The target was the ADP-ribosyltransferase exoenzyme of Methanimicrococcus blatticola.

Target sequence: MIDSAIEKSHVNVEQNIYRAVQDDDWLLEKYVGGIFCEKAFGSYSLKIENAMSYINPENPIIFRRLLNKNTKALYLDKSEYEILLPRNIENEIITIETVKILDYKTKMYTIEDKRVKK

Starting nanobody, numbered sequentially rather than by an antibody scheme: QVQLQESGGGLVQPGGSLRLSCAASGTDLSIYLVGWYRQAPGKERELVASIETDGLPIYAESVEGRFTISRDNVKNTLYLQMNSLKPEDTAMYYCRDFRHNSWGQGTQVTVSS

Folding the sequences together gives this model.
């Protein structure tokens, strides 16, 4: 059911979306060009501040996703600040940076769906 | 075709200031992720600052409080105001459009007594 809804929806404009992750120990290739799969549905926020509310303050980590027009995704609820991505997205790591976001020294991975890169 | 042209670099003493500009064509800086990177001799390129699509600026820890990123959507131009410059800020500074994976030619900043 959710899979079918996502396949019938898409992003209309290019934009970035953000997700806090609790740790990055599960990433096998923690380097630029590294590949990993997000097997579950990914819940991302259109606002980085919203994603930051879910960080692990002892290990702040953000995925910043470059989202292309026509990406299959489902906007959640009327607020339109949350977006659900399909399962089994294979990602490439574009950058890994340590930045200060709000008051947190945060590890930020910039990622892109490998299929859309070219 | 995306084209990015940096300018405003130069030689400055520690504690000085510079303002970098990046004029863009073939992209729209008001909606695409854009940022400044730098590369010191013998080091990898590193993020200095970016403006997120929601307008929030993000800075590397090493420049926070000293550098200010901004953009002029009418001129389609990205700026980096660099204050309180230190010798470790010496690098080639590049403008980048992440979506199109496009880089400018760079502008040299040298901070030396």
């Amino acid at each position: 059911m959710i899979d079918s809804a996502i396949e019938k929806s898409h992003v209309n404009v290019e934009q970035n979306i953000y997700r806090a992750v609790q740790d990055d120990d599960w990433l096998l290739e923690k380097y630029v060009g590294g590949i990993f799969c997000e097997k579950a549905f990914g819940s991302y926020s259109l606002k980085i501040e919203n994603a930051m509310s879910y960080i692990n303050p002892e290990n702040p980590i953000i995925f910043r996703r470059l989202l292309n027009k026509n990406t299959k995704a489902l906007y959640l609820d009327k607020s339109e600040y949350e977006i659900l991505l399909p399962r089994n997205i294979e990602n490439e790591i574009i950058t890994i940076e340590t930045v200060k976001i709000l008051d947190y020294k945060t590890k930020m991975y910039t990622i892109e769906d490998k299929r859309v890169k070219k | 075709q995306v084209q990015l042209q940096e300018s405003g670099g130069g030689l400055v003493q520690p504690g000085g200031s510079l303002r970098l500009s990046c004029a863009a064509s073939g992209t729209d800086l008001s909606i695409y992720l854009v940022g400044w990177y730098r590369q010191a001799p013998g080091k990898e390129r590193e993020l200095v600052a970016s403006i997120e699509t929601d307008g929030l600026p993000i800075y590397a820890e090493s420049v926070e409080g000293r550098f200010t990123i901004s953009r002029d959507n009418v001129k389609n131009t990205l700026y980096l105001q660099m204050n309180s410059l230190k010798p470790e800020d010496t690098a080639m500074y590049y403008c980048r459009d992440f979506r199109h994976n496009s880089w400018g030619q760079g502008t040299q900043v040298t901070v030396s007594s």

All structures and binding outcomes here were computer predictions, not measurements.

The first candidate, S50A+E52L, was expected to weaken binding. It removed a hydroxyl and a negative charge from the binder's CDR2. Neither it nor the starting design could be placed reliably on the target, so contacts offered no explanation. The starting design remained the template, the best design so far, on which each candidate was built.

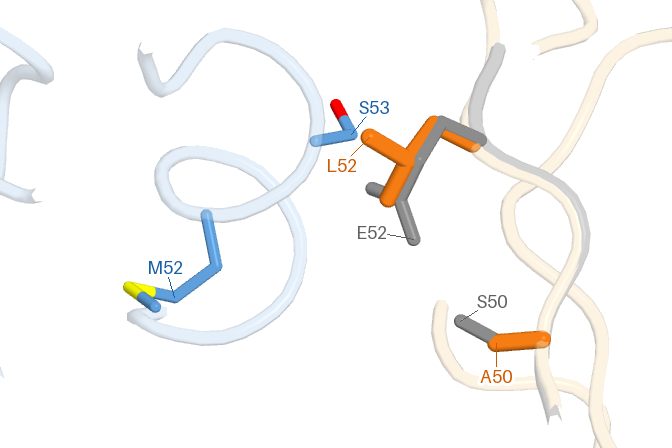
S50A+E52L near target M52 and S53, with the old binder laid onto the new pose, old side chains in gray, new ones in orange and target residues in blue. These views use one predicted model apiece and draw its polar contacts as dashes; the text follows the consensus of the predictions, so the two can differ.

S50A+E52G was predicted to impair binding as well. Glycine removed the side chain at binder position 52 altogether and would have loosened the loop, but the pose stayed uncertain and the mutations were dropped.

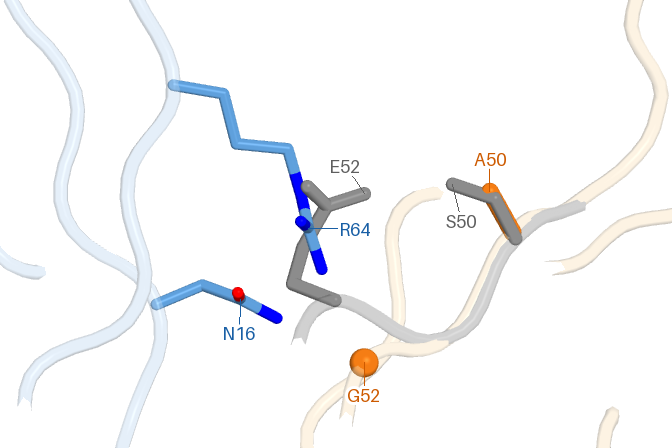
S50A+E52G near target N16 and R64, with the old binder laid onto the new pose.

For T53Q+D54R, predicted affinity went down. The pair lengthened two CDR2 side chains and reversed a charge, again without yielding a dependable pose to interpret.

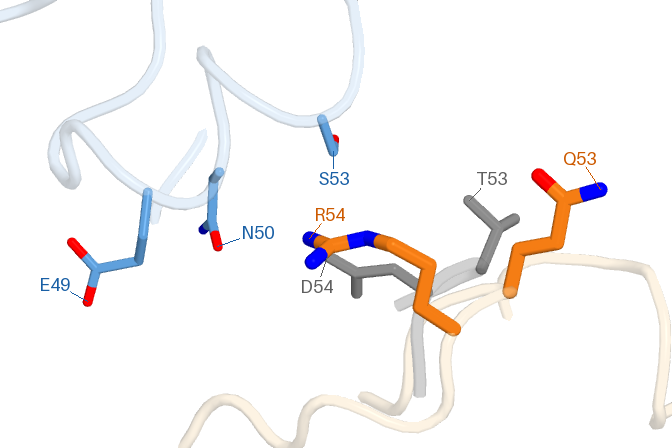
T53Q+D54R near target E49, N50 and S53, with the old binder laid onto the new pose.

Modeling suggested that with E52L+R96Q+R99H the binder lost affinity. One acid in CDR2 and two arginines in CDR3 gave way to largely neutral residues, and the binding mode remained unresolved.

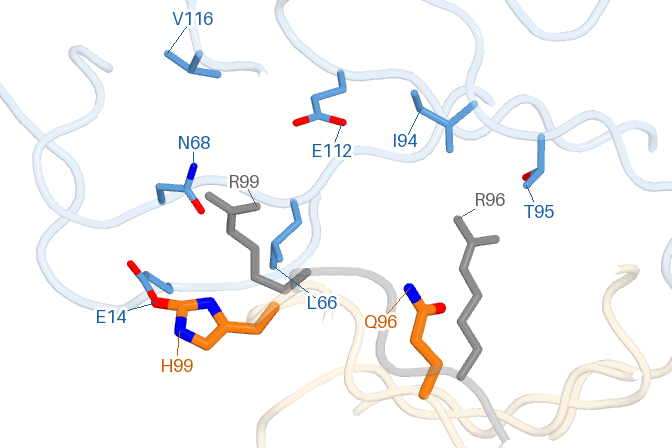
R96Q and R99H near target E14, L66, N68, I94 and T95.

L33K+E52M+T53Y was expected to weaken binding. It put a charge into CDR1 and greasier side chains into CDR2, but no trustworthy contacts emerged. The template was unchanged.

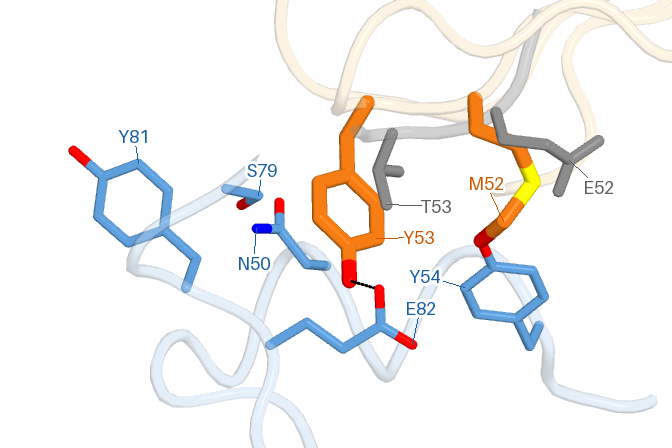
E52M and T53Y near target N50, Y54 and Y81, with the old binder laid onto the new pose.

S30D+R99Y was predicted to improve binding, and a credible pose appeared. In CDR3, Y99 lay against target E14, Q15 and L66, and hydrogen-bonded to N16 and to the backbone of Q15, N16 and L67. Tyrosine offers a flat ring and a polar tip, which plausibly suited this mixed surface. D30 in CDR1 made no lasting contact, although an indirect contribution could not be excluded. This candidate became the template.

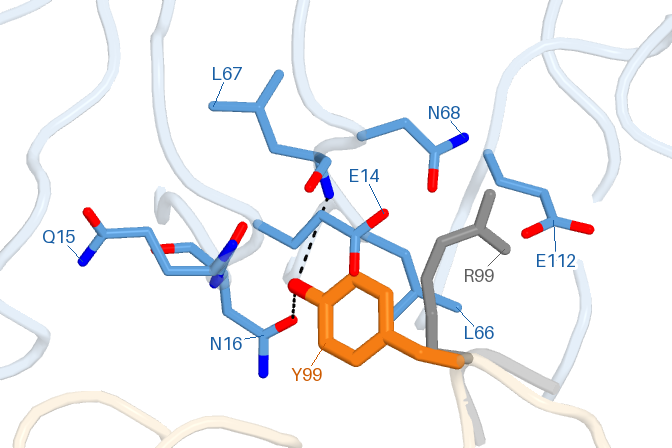
R99Y with target E14, Q15, N16, L66 and L67.

With L33W+F98V, predicted affinity rose sharply. Binder L33 had rested on target R64 alone, whereas W33 spread across N16, R64, R65, L66 and T110 and hydrogen-bonded to N16. A broad indole presumably covered these strands better than leucine could. In CDR3, F98 had grazed target R64, and V98 merely brushed I94, T95 and T110.

Binder I31 and Y32 also settled onto target L66, and the I31 backbone bonded to N16, while binder T53 and D54 gave up some contacts. The contacts pointed to tryptophan, but the two mutations were not separated. Both entered the template.

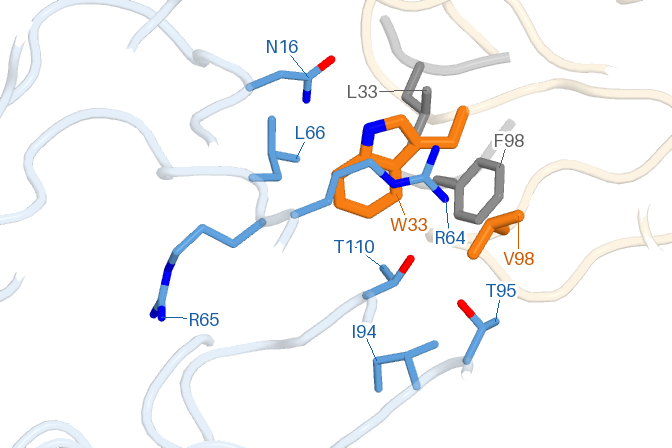
L33W+F98V with target N16, R64, L66, I94, T95 and T110.

Modeling suggested that E52L+R96I+Y99Q cost the binder much of its affinity, and the pose became unreliable. In the template, binder E52 had formed a salt bridge with target R64 and a hydrogen bond with Y18, neither possible for leucine. Binder Y99, by then against target L66 and K118, had bonded to N68 and, through its backbone, to K118. Binder R96 had only skimmed target T95 and E97. Losing the acid and the ring together was a likely cause, and the template was kept.

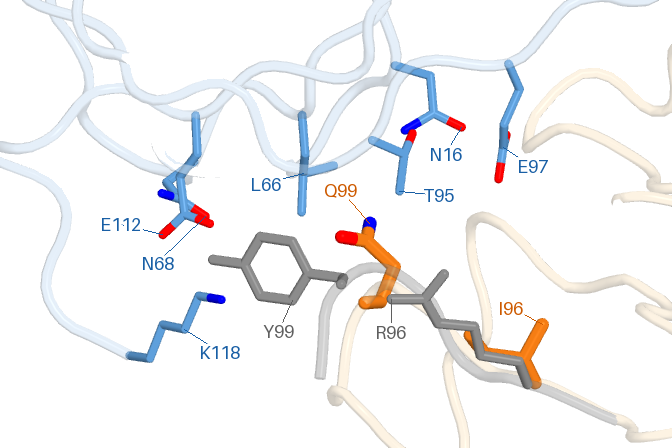
R96I and Y99Q near target L66, N68, T95, E97 and K118, with the candidate laid onto the template's pose.

I31L+L56V+Y59S was expected to improve binding greatly. In CDR1, L31 kept the backbone bond to target N16 and the contact with L66, and additionally reached E14. Leucine branches farther from the backbone than isoleucine, which may have fitted better here. In CDR2, V56 sat on target I48 and L102 just as leucine had, and S59 preserved the backbone-to-backbone bond with K100.

Nearby, binder I58 gained target M108, while binder D54 met K47, bonded to the I48 backbone and escaped the like charge of E49. The gain could thus have come from either loop. All three mutations were carried forward.

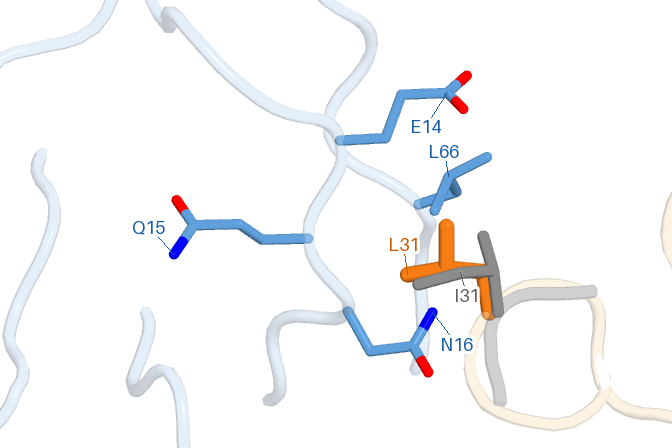
I31L with target E14, Q15, N16 and L66.

I58V+R96N was predicted to impair binding. Binder I58 had covered target V99, I101 and M108, and valine, one carbon shorter, no longer reached M108. N96 lost the arginine's faint contacts with target T95 and E97, and the binder's framework Y37 stopped packing on E97. Poorer filling of a hydrophobic patch was one plausible reason for the decline, and the candidate was set aside.

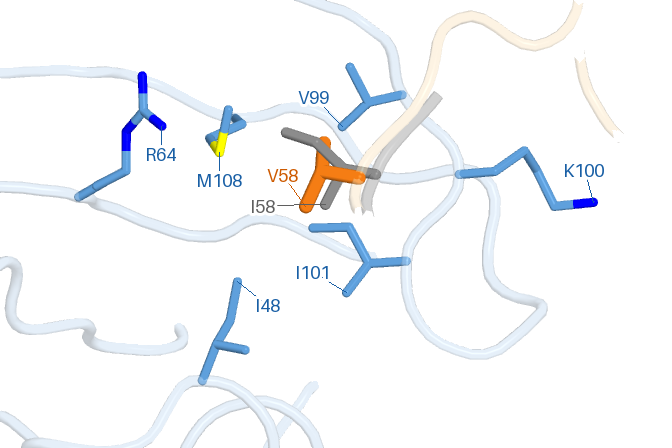
I58V with target V99, I101 and M108.

For L31I+R96S, predicted affinity fell steeply. I31 retained the backbone bond to target N16 but left E14 and L66, and S96 held no stable contact. Binder Y37 and L47 also lost their packing on target E97 and V99, respectively. Since isoleucine had reached L66 in an earlier template, the loss probably reflected more than its shape alone.

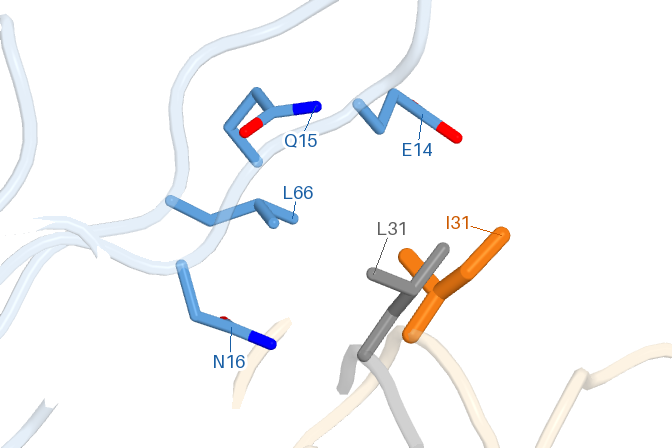
L31I with target E14, Q15, N16 and L66.

Modeling suggested a large loss of affinity with L31V+R96S too. V31 kept target E14 and the N16 bond but missed L66, and binder Y37 lost both its packing and its hydrogen bond with target E97. Packing by Y37 had now vanished with both asparagine and serine at binder position 96, suggesting that R96 supported this region despite making little contact itself. The template stood.

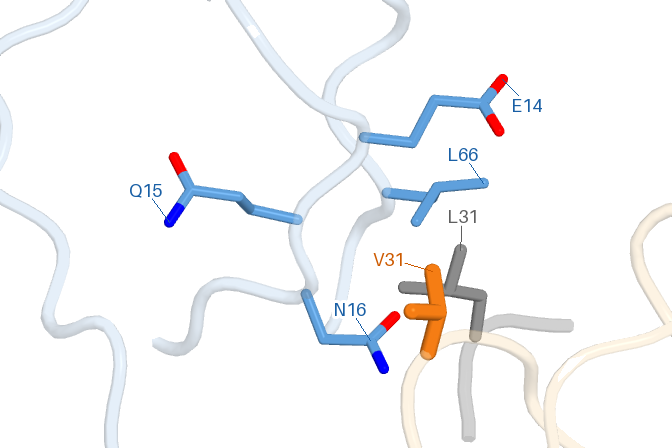
L31V with target E14, Q15, N16 and L66.

E52M+T53H was expected to weaken binding severely, and left no convincing pose. Binder E52 had lain against target Y18 and I48, bonding to Y18 and pairing with R64, while binder T53 had bonded to N16. Methionine could supply packing but no charge, and histidine was bulkier than threonine. Either could have upset this polar cluster, and neither was kept.

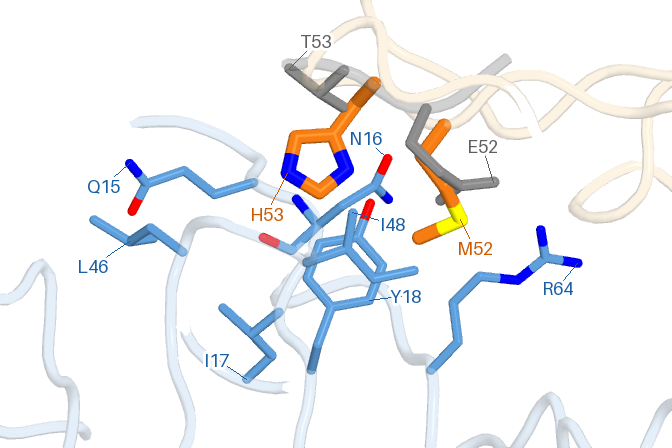
E52M+T53H near target N16, Y18, I48 and R64, with the candidate laid onto the template's pose.

S50E+D54L was predicted to impair binding badly, again leaving the placement in doubt. Binder S50 had lain at the fringe of target R64, so glutamate might have been crowded there, close to the binder's own E52. Leucine could not reproduce a polar side-chain bond to the target I48 backbone, nor complement K47 as aspartate could. Both mutations were discarded.

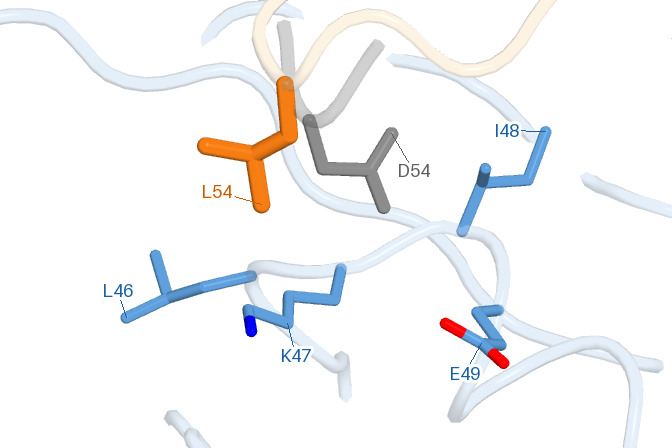
D54L near target K47, I48 and E49, with the candidate laid onto the template's pose.

With L31V+V98P, predicted affinity dropped a long way. V31 kept only its backbone bond to target N16, and P98 lost valine's light contacts with I94, T95 and T110. Proline restricts the backbone, which may explain why neighboring Y99 lost its backbone bond to target K118. Binder T53 also let go of target N16. The template was retained.

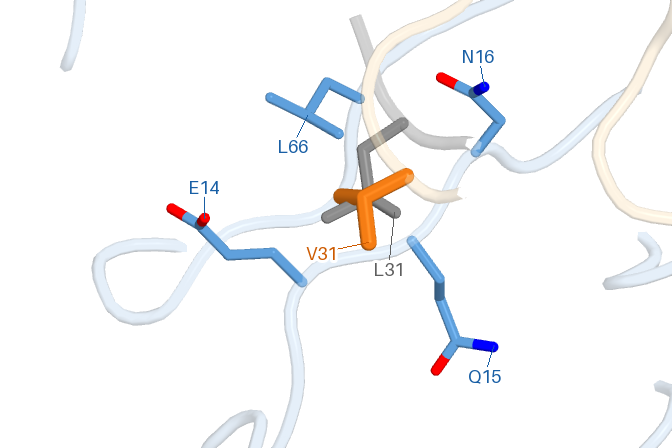
L31V with target E14, Q15, N16 and L66.

Modeling suggested that the binder lost affinity upon W33L+T53S. L33 still touched target N16 and R64 but abandoned R65, L66 and T110, whereas S53 kept threonine's hydrogen bond to N16. Binder Y99 traded its bonds with target N68 and K118 for bonds with N16 and the L66 backbone. The shrunken footprint at position 33 seemed the likelier cause, so tryptophan stayed, along with threonine.

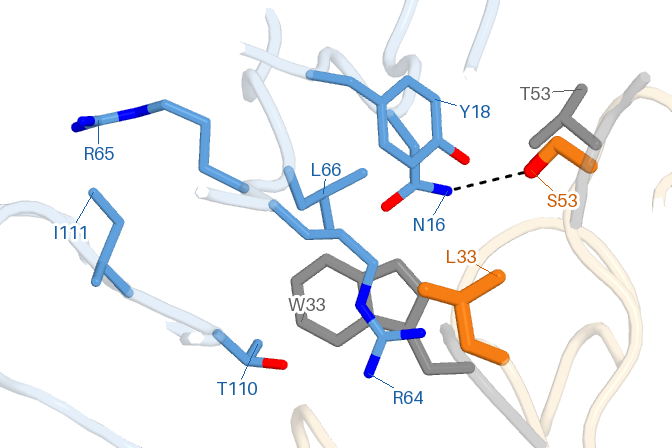
W33L+T53S with target N16, R64, R65, L66 and T110.

W33L+S59Y+Y99Q was expected to weaken binding greatly, and the binder shifted on the target. L33 only grazed target N16, R64 and L66, and Q99 rested on E14 instead of L66, N68 and K118. Binder L31 lost its hold on E14, N16 and L66, though Y59 kept the backbone bond to target K100. Removing both aromatic rings apparently unseated this side of the interface, and the candidate was not adopted.

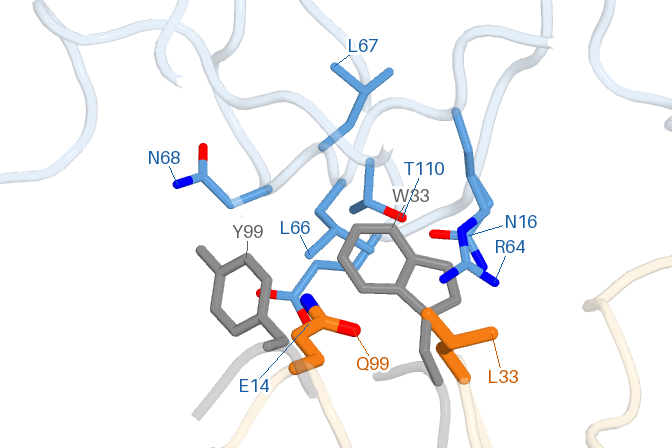
W33L and Y99Q with target E14, N16, R64, L66 and N68.

L31R+V56I+S59Y was predicted to impair binding. R31 preserved leucine's contacts and even added a salt bridge to target E14, while I56 and Y59 kept their predecessors' partners. Binder D54, however, left target K47 and again approached the negative E49. That repulsion had also been present before positions 56 and 59 were made smaller, hinting that bulk there disturbed CDR2. The new salt bridge did not ensure a better prediction, and the template stayed.

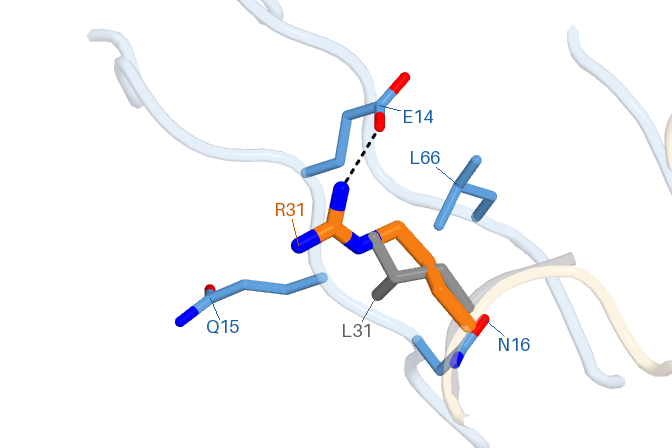
L31R with target E14, Q15, N16 and L66.

The best design overall therefore carried S30D+I31L+L33W+L56V+Y59S+F98V+R99Y. It had a well-defined modeled interface and was predicted to bind far better than the starting nanobody.

Final sequence: QVQLQESGGGLVQPGGSLRLSCAASGTDLDLYWVGWYRQAPGKERELVASIETDGVPISAESVEGRFTISRDNVKNTLYLQMNSLKPEDTAMYYCRDVYHNSWGQGTQVTVSS

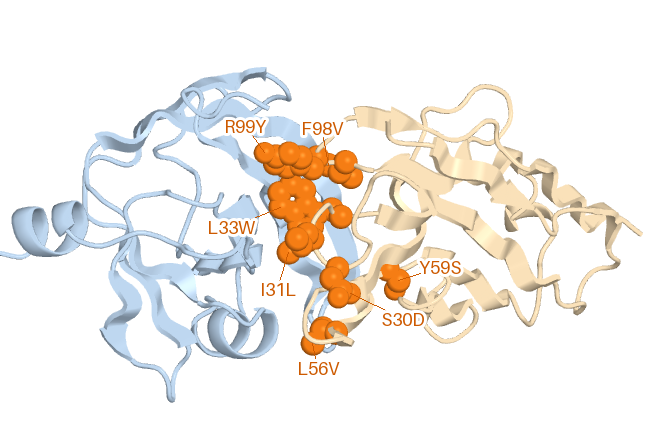
The final complex, with the target in pale blue, the binder in pale orange and side chains that differ from the start as orange spheres.

Overall, the predictions favored broad packing around target N16 and L66, supplied by leucine at binder position 31, tyrosine at 32, tryptophan at 33 and tyrosine at 99. In CDR2 they favored polar partners: E52 for target Y18 and R64, a small hydroxyl at 53 for N16, and D54 for K47 and the I48 backbone. Alongside these, they favored compact V56 on target I48 and L102, full-length I58 on V99, I101 and M108, and small S59, whose backbone bonded to K100. The binder's framework contributed too, with Y37 and L47 on target E97, and E61 and E64 pairing with K105 and K100, respectively.

The predictions disfavored candidates that removed the rings at binder positions 33 or 99, neutralized E52 or D54, replaced L31 or R96, shortened I58, or introduced glutamate at 50, tyrosine at 59 or proline at 98. Because mutations always came in groups, these preferences were inferences from combinations rather than tests of single residues.